The target is an addiction module toxin of the RelE/StbE family from Alphaproteobacteria, possibly a single domain of it. The site is a mostly helical surface where leucines and alanines lie among charged side chains.

Target sequence: MGVPGHQGVKVEYSARARRDLELAEAEMAARSPSGARRVLLRLAKRIHDLVDMPFQGRISRVAGARELVVTRTPYIVFYNVTDDVVTILTVRHAARKPLG

Starting nanobody: QVQLVESGGGLVQAGGSLRLACIASGRTSNIAAIAWFRQAPGKEREFVAAIFPGIDFPYYGESVKGRFTISRDNAKNTVYLQMNRLKPEDTAVYFCAAATTDSDEEDFDDAFTFWGQGTQVTVSS

A model of the two together, with the target as the first chain:
């Protein structure tokens, strides 16, 4: 039995986050096209979960942001929740320097 | 449960175009990805293109990149595959498939557990 998501919660992507995804895809696909597809699917699944559970990510050191650690990938999704909108701020490789 | 129905296949001359449609129904809110796969006789199923509805991000197999465009109409629960500059080697049965958010399969292809019945695309030389 699934619990339906919150009515009206929307997910939006910043221009930075879309560029981050494009760059991550290009880098992964150069090494392994099948690996890139796998990671993109997992990112999509985890980001979709924010429609139902927008506060599941931990509070970030970046003020006003939350972090969703995407297990079995090297990526962390930074987002905020304002009103009924989840905004994906950036998608970063976990090995990069911390923000802020 | 997700149900998928493909349409738009047919016979076309090399260099021509076709547009396939995949209409999703049922529990579509749980769809994490819609993909097109194709299978020619005697060959293994090949990934063609995918779209990730949450991020609306298209991804293409190398053999079709630049020629095919995947897109989504959220209001109609429909995913389109615009196929341009078709070649005889594009001849295959094209399947629409969905991966749902509650799948725990790690392999990309195995995550697609809902499939349409397929639509034939034939490209004559």

Both chains are numbered sequentially, without an antibody numbering scheme. All structures here are predictions, and every outcome comes from scoring their interfaces rather than from measurement.

At the outset, the binder's CDR2 lays Phe52, Ile55, Phe57 and Tyr59 across a target patch that includes Leu21, Leu40, Leu41 and Ala44. CDR3 reaches the target's Arg37, Leu41, Lys45, His48 and Arg72, while Ser29 of CDR1 makes a backbone hydrogen bond to that same histidine. Every change below is in the binder, and each variant is built from and compared with the best design so far.

With Ala111→Val in CDR3, predicted affinity decreases. Alanine only grazes the target's Leu41 and Lys45, whereas valine rests against Leu41. The closer contact does not explain the loss, though a branched side chain may sit poorly in this loop.

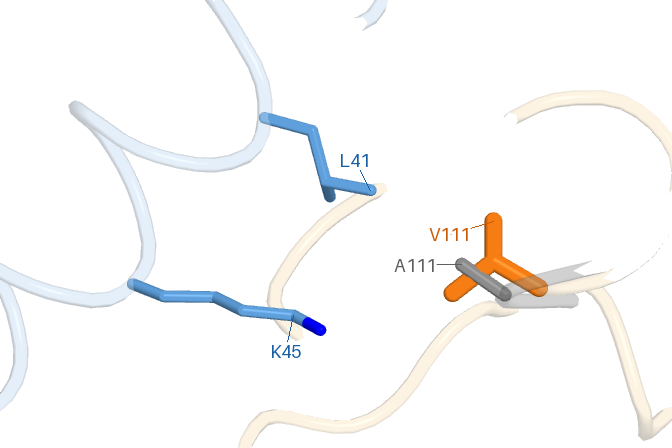
Ala111→Val beside Leu41 and Lys45, with the old side chain gray, the new one orange and target residues blue. In every panel, a dashed line is a polar contact in that particular model; some don't hold up in repeat predictions, and the text doesn't count them.

Asp56→Asn in CDR2 leaves computed binding about level. The aspartate's faint contact with target Arg18 disappears, and binder Ser29 picks up target Pro4. The negative charge seems to contribute little, and the change is not kept.

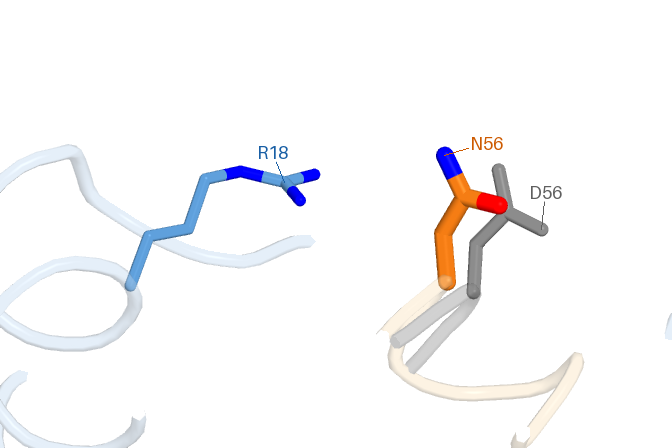
Asp56→Asn near target Arg18.

Pro53→Ile, also in CDR2, is predicted to boost binding and is carried forward. Proline has no lasting target contact, and isoleucine merely brushes target Met1. Nearby, however, binder Ile55 gains a backbone hydrogen bond to target Tyr13 and contact with target Ile47, while binder Tyr59 reaches target Ala29. Removing proline's backbone constraint may let the loop settle better.

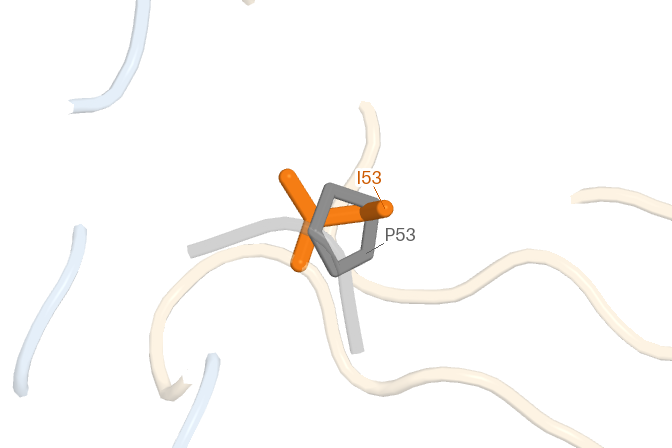
Pro53→Ile, with no target residue near enough to draw.

When Thr101→Val, Asp107→Glu and Phe112→Ile enter CDR3 together, predicted affinity increases, and all three are kept. Valine lies against target His48 as threonine did, and position 112 still makes no consistent target contact. The longer Glu107 forms a salt bridge with target Arg38, and binder Asp109 gains one with target Arg37. Binder Ile55 loses its bond to target Tyr13 and its contact with target Leu40. No single change can be credited.

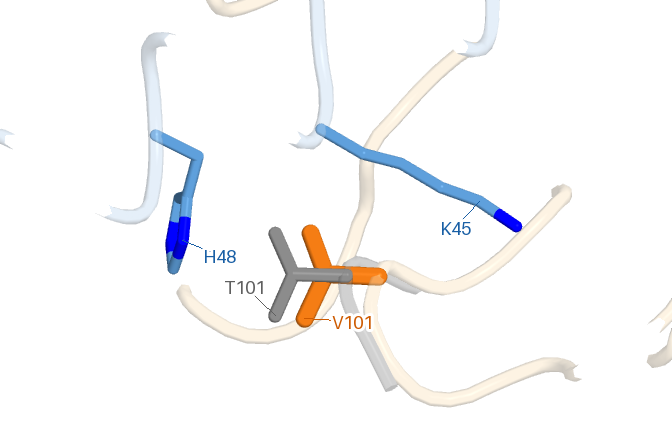
Thr101→Val beside target Lys45 and His48.

Phe52→Ile in CDR2 sends computed binding sharply down. The phenyl ring covers the target's Leu40, Leu41 and Ala44, which isoleucine scarcely reaches, and binder Gly54 loses a backbone hydrogen bond to target Tyr13. Hydrophobicity alone appears insufficient, as this patch seems to need the breadth of a ring.

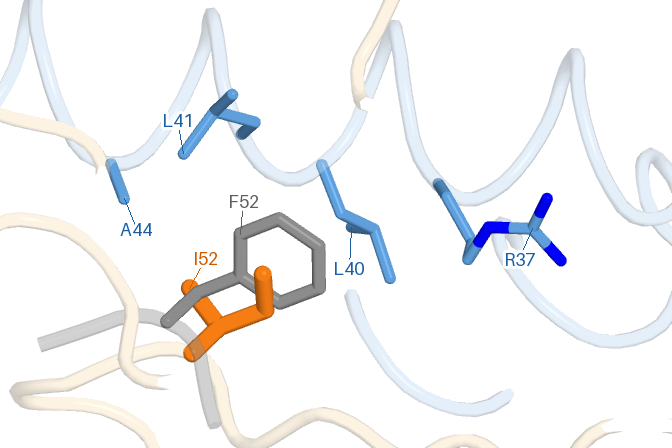
Phe52→Ile among target Arg37, Leu40, Leu41 and Ala44.

The CDR2 variant Tyr59→Arg is far inferior by the score. Arginine keeps contact with the target's Glu25, Ala36, Arg37 and Leu40 and adds a salt bridge to Glu25. It gives up tyrosine's contact with target Ala29 and its hydrogen bond to the backbone of target Pro33. The ion pair apparently cannot replace a ring that both fills the space and anchors its hydroxyl.

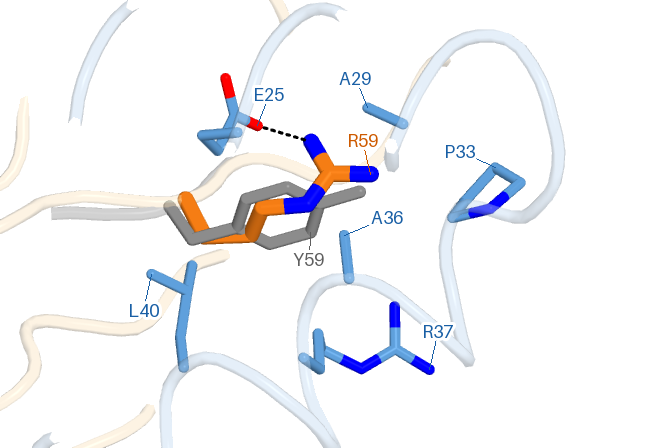
Tyr59→Arg with target Glu25, Ala29, Pro33, Ala36, Arg37 and Leu40.

Combining Ala32→Leu in CDR1 with Val101→Pro and Glu107→Asp is predicted to diminish binding. Leucine presses on the target's Leu41, Lys45 and His48, where alanine made only glancing contacts. Proline has little hold on target His48, however, and Asp107 loses the bridge to target Arg38. The backbone hydrogen bonds from binder Ser29 to target His48 and from binder Ser103 to target Lys45 also vanish. This variant cannot apportion the loss among its changes.

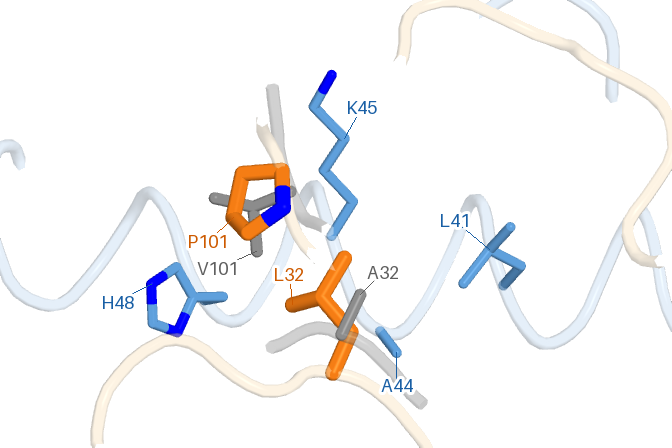
Ala32→Leu and Val101→Pro near target Leu41, Ala44, Lys45 and His48.

With Phe57→Gln in CDR2, plus Glu107→Asp and Phe108→Trp in CDR3, predicted affinity decreases steeply. Phe57 spans the target's Leu21, Glu22, Glu25 and Leu40, but glutamine retains only the latter two. Tryptophan keeps Phe108's contacts with target Arg37 and Leu41, while the salt bridges at binder positions 107 and 109 are lost. A polar amide may suit the leucine patch poorly, though its effect is not isolated.

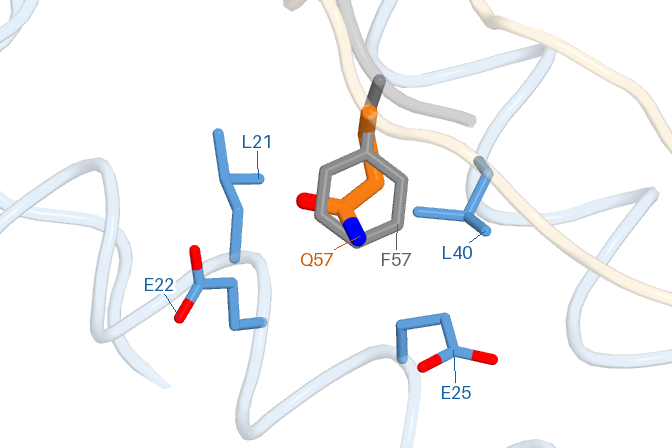
Phe57→Gln facing target Leu21, Glu22, Glu25 and Leu40.

Val101→Pro on its own makes computed binding go down a long way. Proline still meets target His48, but binder Ser29 again loses its hydrogen bond to that residue. Proline restricts the backbone and lacks an amide hydrogen, so it may disturb how the loops fit around the histidine.

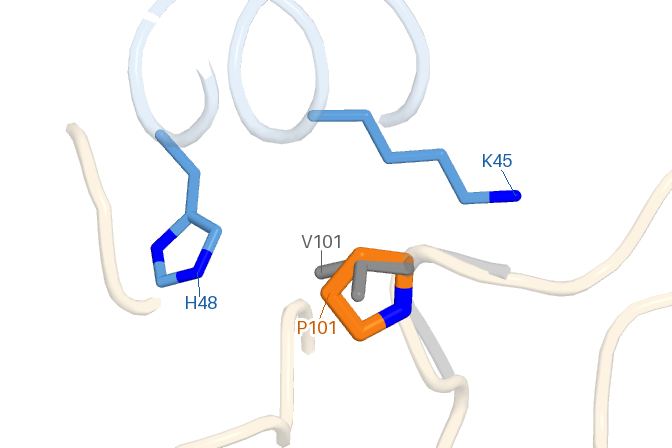
Val101→Pro next to target Lys45 and His48.

A variant carrying Phe57→Leu along with Ser103→Tyr and Glu106→Asp in CDR3 is roughly equal by the score. Leucine keeps the ring's contacts except target Leu21, and Tyr103 preserves the backbone bond to target Lys45. Asp106 retains the salt bridge to target Arg72 and adds one to target Arg42, while binder Asp104 also pairs with Arg72. Polar gains may offset lost packing, which includes binder Tyr59 against target Leu40. None of these changes is kept.

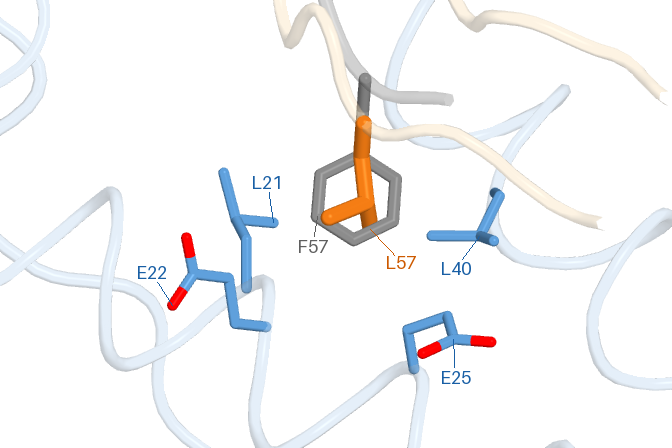
Phe57→Leu facing target Leu21, Glu22, Glu25 and Leu40.

After Ser29→Asn in CDR1, predicted affinity holds steady. The backbone bond to target His48 survives, and asparagine adds a hydrogen bond to target His6. Such a bond may do little more than replace one with water, and serine stays.

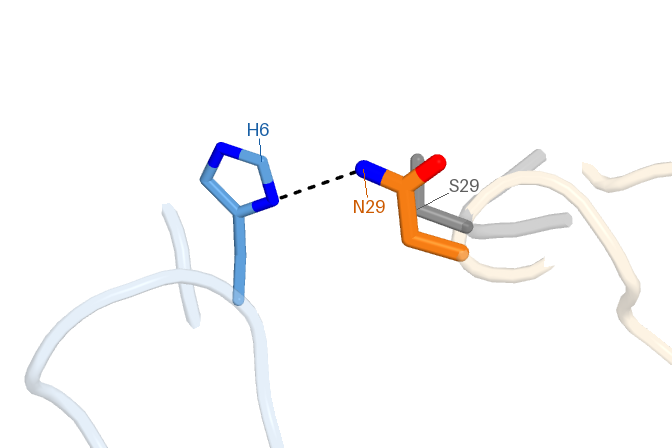
Ser29→Asn beside target His6.

Phe57→Ala is inferior by the score. A methyl group maintains none of the ring's contacts with the target's Leu21, Glu22, Glu25 and Leu40. This suggests that nonpolar bulk is useful here, and it fits the tolerance of leucine in the earlier combination.

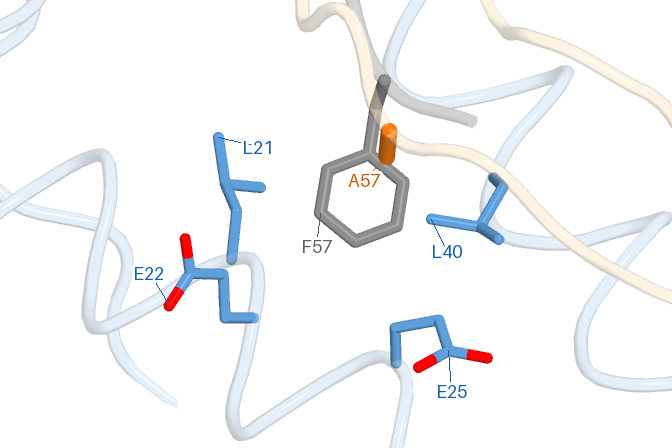
Phe57→Ala opposite target Leu21, Glu22, Glu25 and Leu40.

Computed binding goes down with Phe108→Val. Valine still touches the target's Arg37 and Leu41, but binder Asp109 loses its bridge to Arg37, and new contacts elsewhere do not compensate. The larger ring probably covers the leucine and the arginine's hydrocarbon stem more fully.

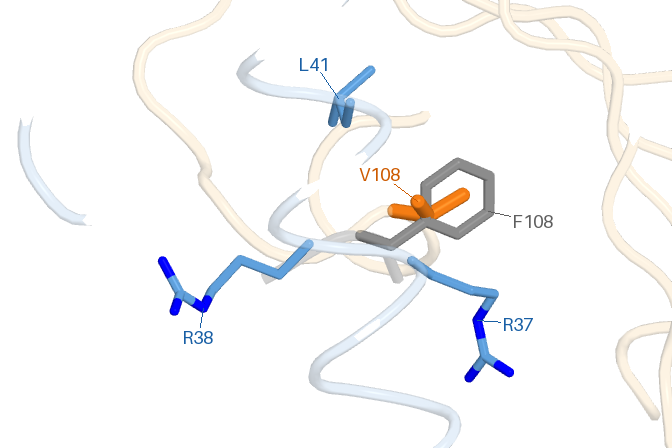
Phe108→Val near target Arg37, Arg38 and Leu41.

Thr100→Ile in CDR3 is predicted to leave binding essentially unchanged. Both side chains only skim target Lys45, so the extra hydrophobic surface likely has nothing to bury against. Threonine is retained.

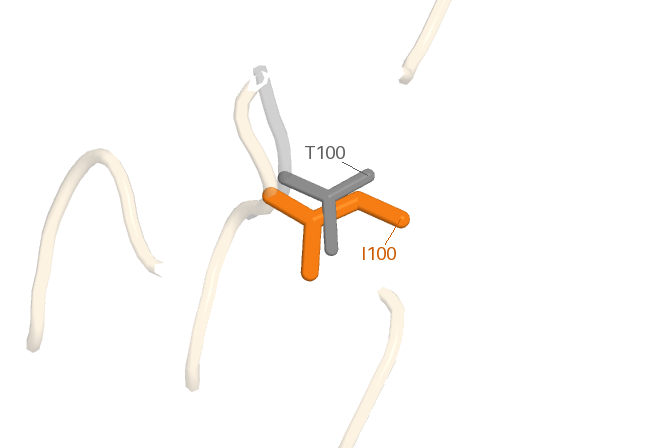
Thr100→Ile, with no target residue near enough to draw.

With Gly54→Ala in CDR2, predicted affinity increases, and the variant becomes the best design so far. Alanine keeps glycine's backbone hydrogen bond to target Tyr13, and its methyl group nestles against the target's Ala44, Ile47 and His48. It appears to fill a small hollow, and may also steady the loop.

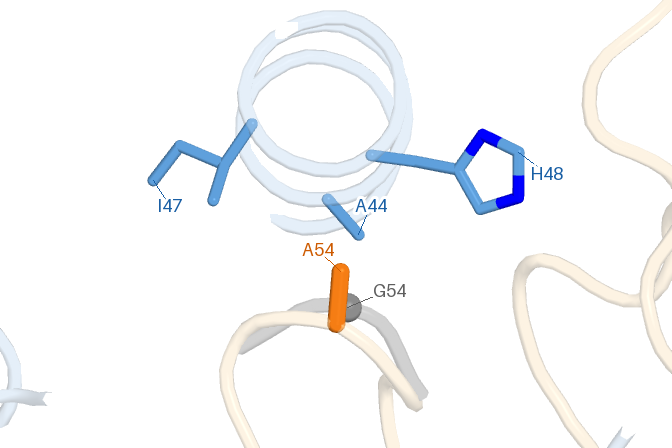
Gly54→Ala against target Ala44, Ile47 and His48.

Phe52→Arg is predicted to diminish binding greatly. Arginine forms a salt bridge with target Glu25 and still touches target Leu40, but abandons the ring's contacts with target Arg37, Leu41 and Ala44. The binder shifts position, breaking the backbone bonds from its Ser29 to target His48 and from its Ala54 to target Tyr13. As with isoleucine, the loss points to a need for the ring.

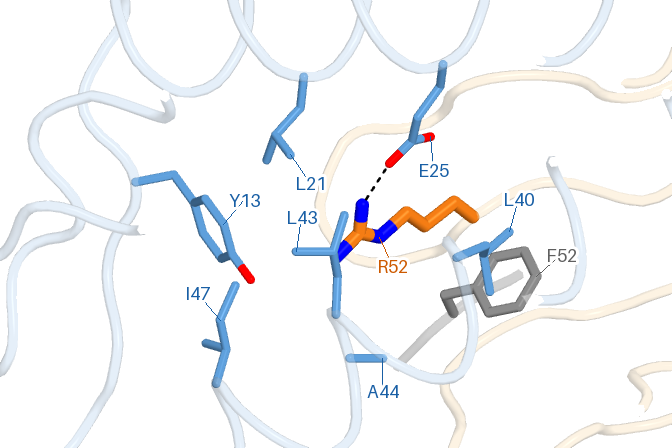
Phe52→Arg amid target residues including Leu21, Glu25, Leu40 and Ala44.

Glu107→Asp alone makes little difference to computed binding. The shorter side chain loses its bridge to target Arg38, and binder Asp109 loses its bridge to target Arg37. These pairs therefore seem dispensable, and this change is unlikely to explain the earlier losses that included it. Glutamate stays.

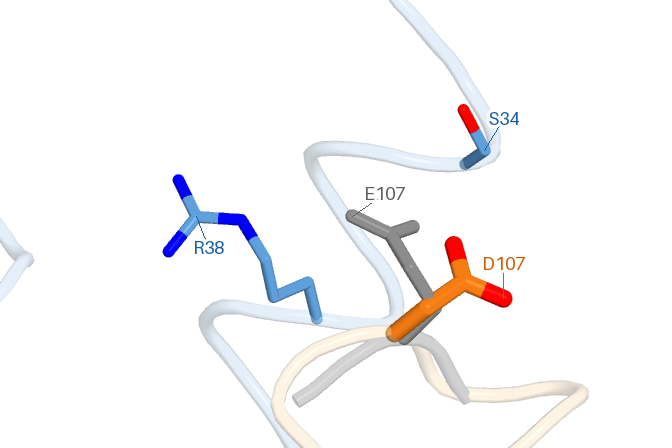
Glu107→Asp near target Ser34 and Arg38.

The best design overall carries Pro53→Ile, Gly54→Ala, Thr101→Val, Asp107→Glu and Phe112→Ile. It is far superior to the starting nanobody by the score, and its interface is predicted with confidence.

Final sequence: QVQLVESGGGLVQAGGSLRLACIASGRTSNIAAIAWFRQAPGKEREFVAAIFIAIDFPYYGESVKGRFTISRDNAKNTVYLQMNRLKPEDTAVYFCAAATVDSDEEEFDDAITFWGQGTQVTVSS

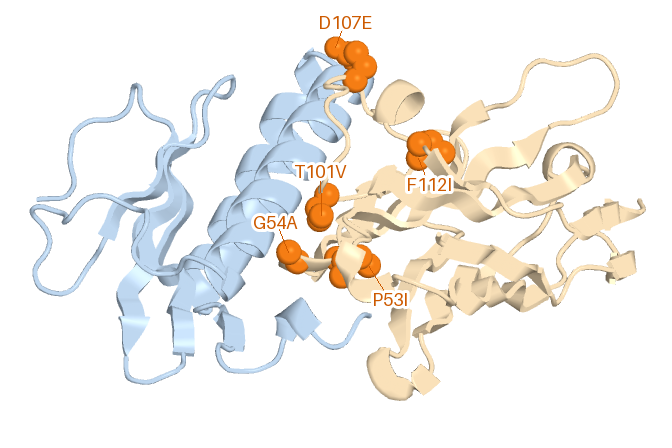
The final complex, with the target pale blue, the binder pale orange and side chains that differ from the start as orange spheres.

Against this target, the predictions favor close nonpolar packing on the helices, supported by backbone hydrogen bonds. In the binder, they favor phenylalanine at 52 over target Leu40, Leu41 and Ala44, and tyrosine at 59 with its bond to target Pro33. Position 57 suits a bulky nonpolar side chain near target Leu21 and Leu40, and position 108 prefers phenylalanine to valine against target Arg37 and Leu41. Isoleucine at 53 and a small methyl group at 54 help CDR2 fit beside target Tyr13 and Ile47, while valine is accommodated at 101 against target His48.

The predictions disfavor shrinking the aromatic side chains, trading those at 52 or 59 for arginine, and placing proline at 101 or valine at 111. Acidic CDR3 residues complement the target's arginines, but extra salt bridges offer little computed benefit and do not make up for the loss of a well-seated ring.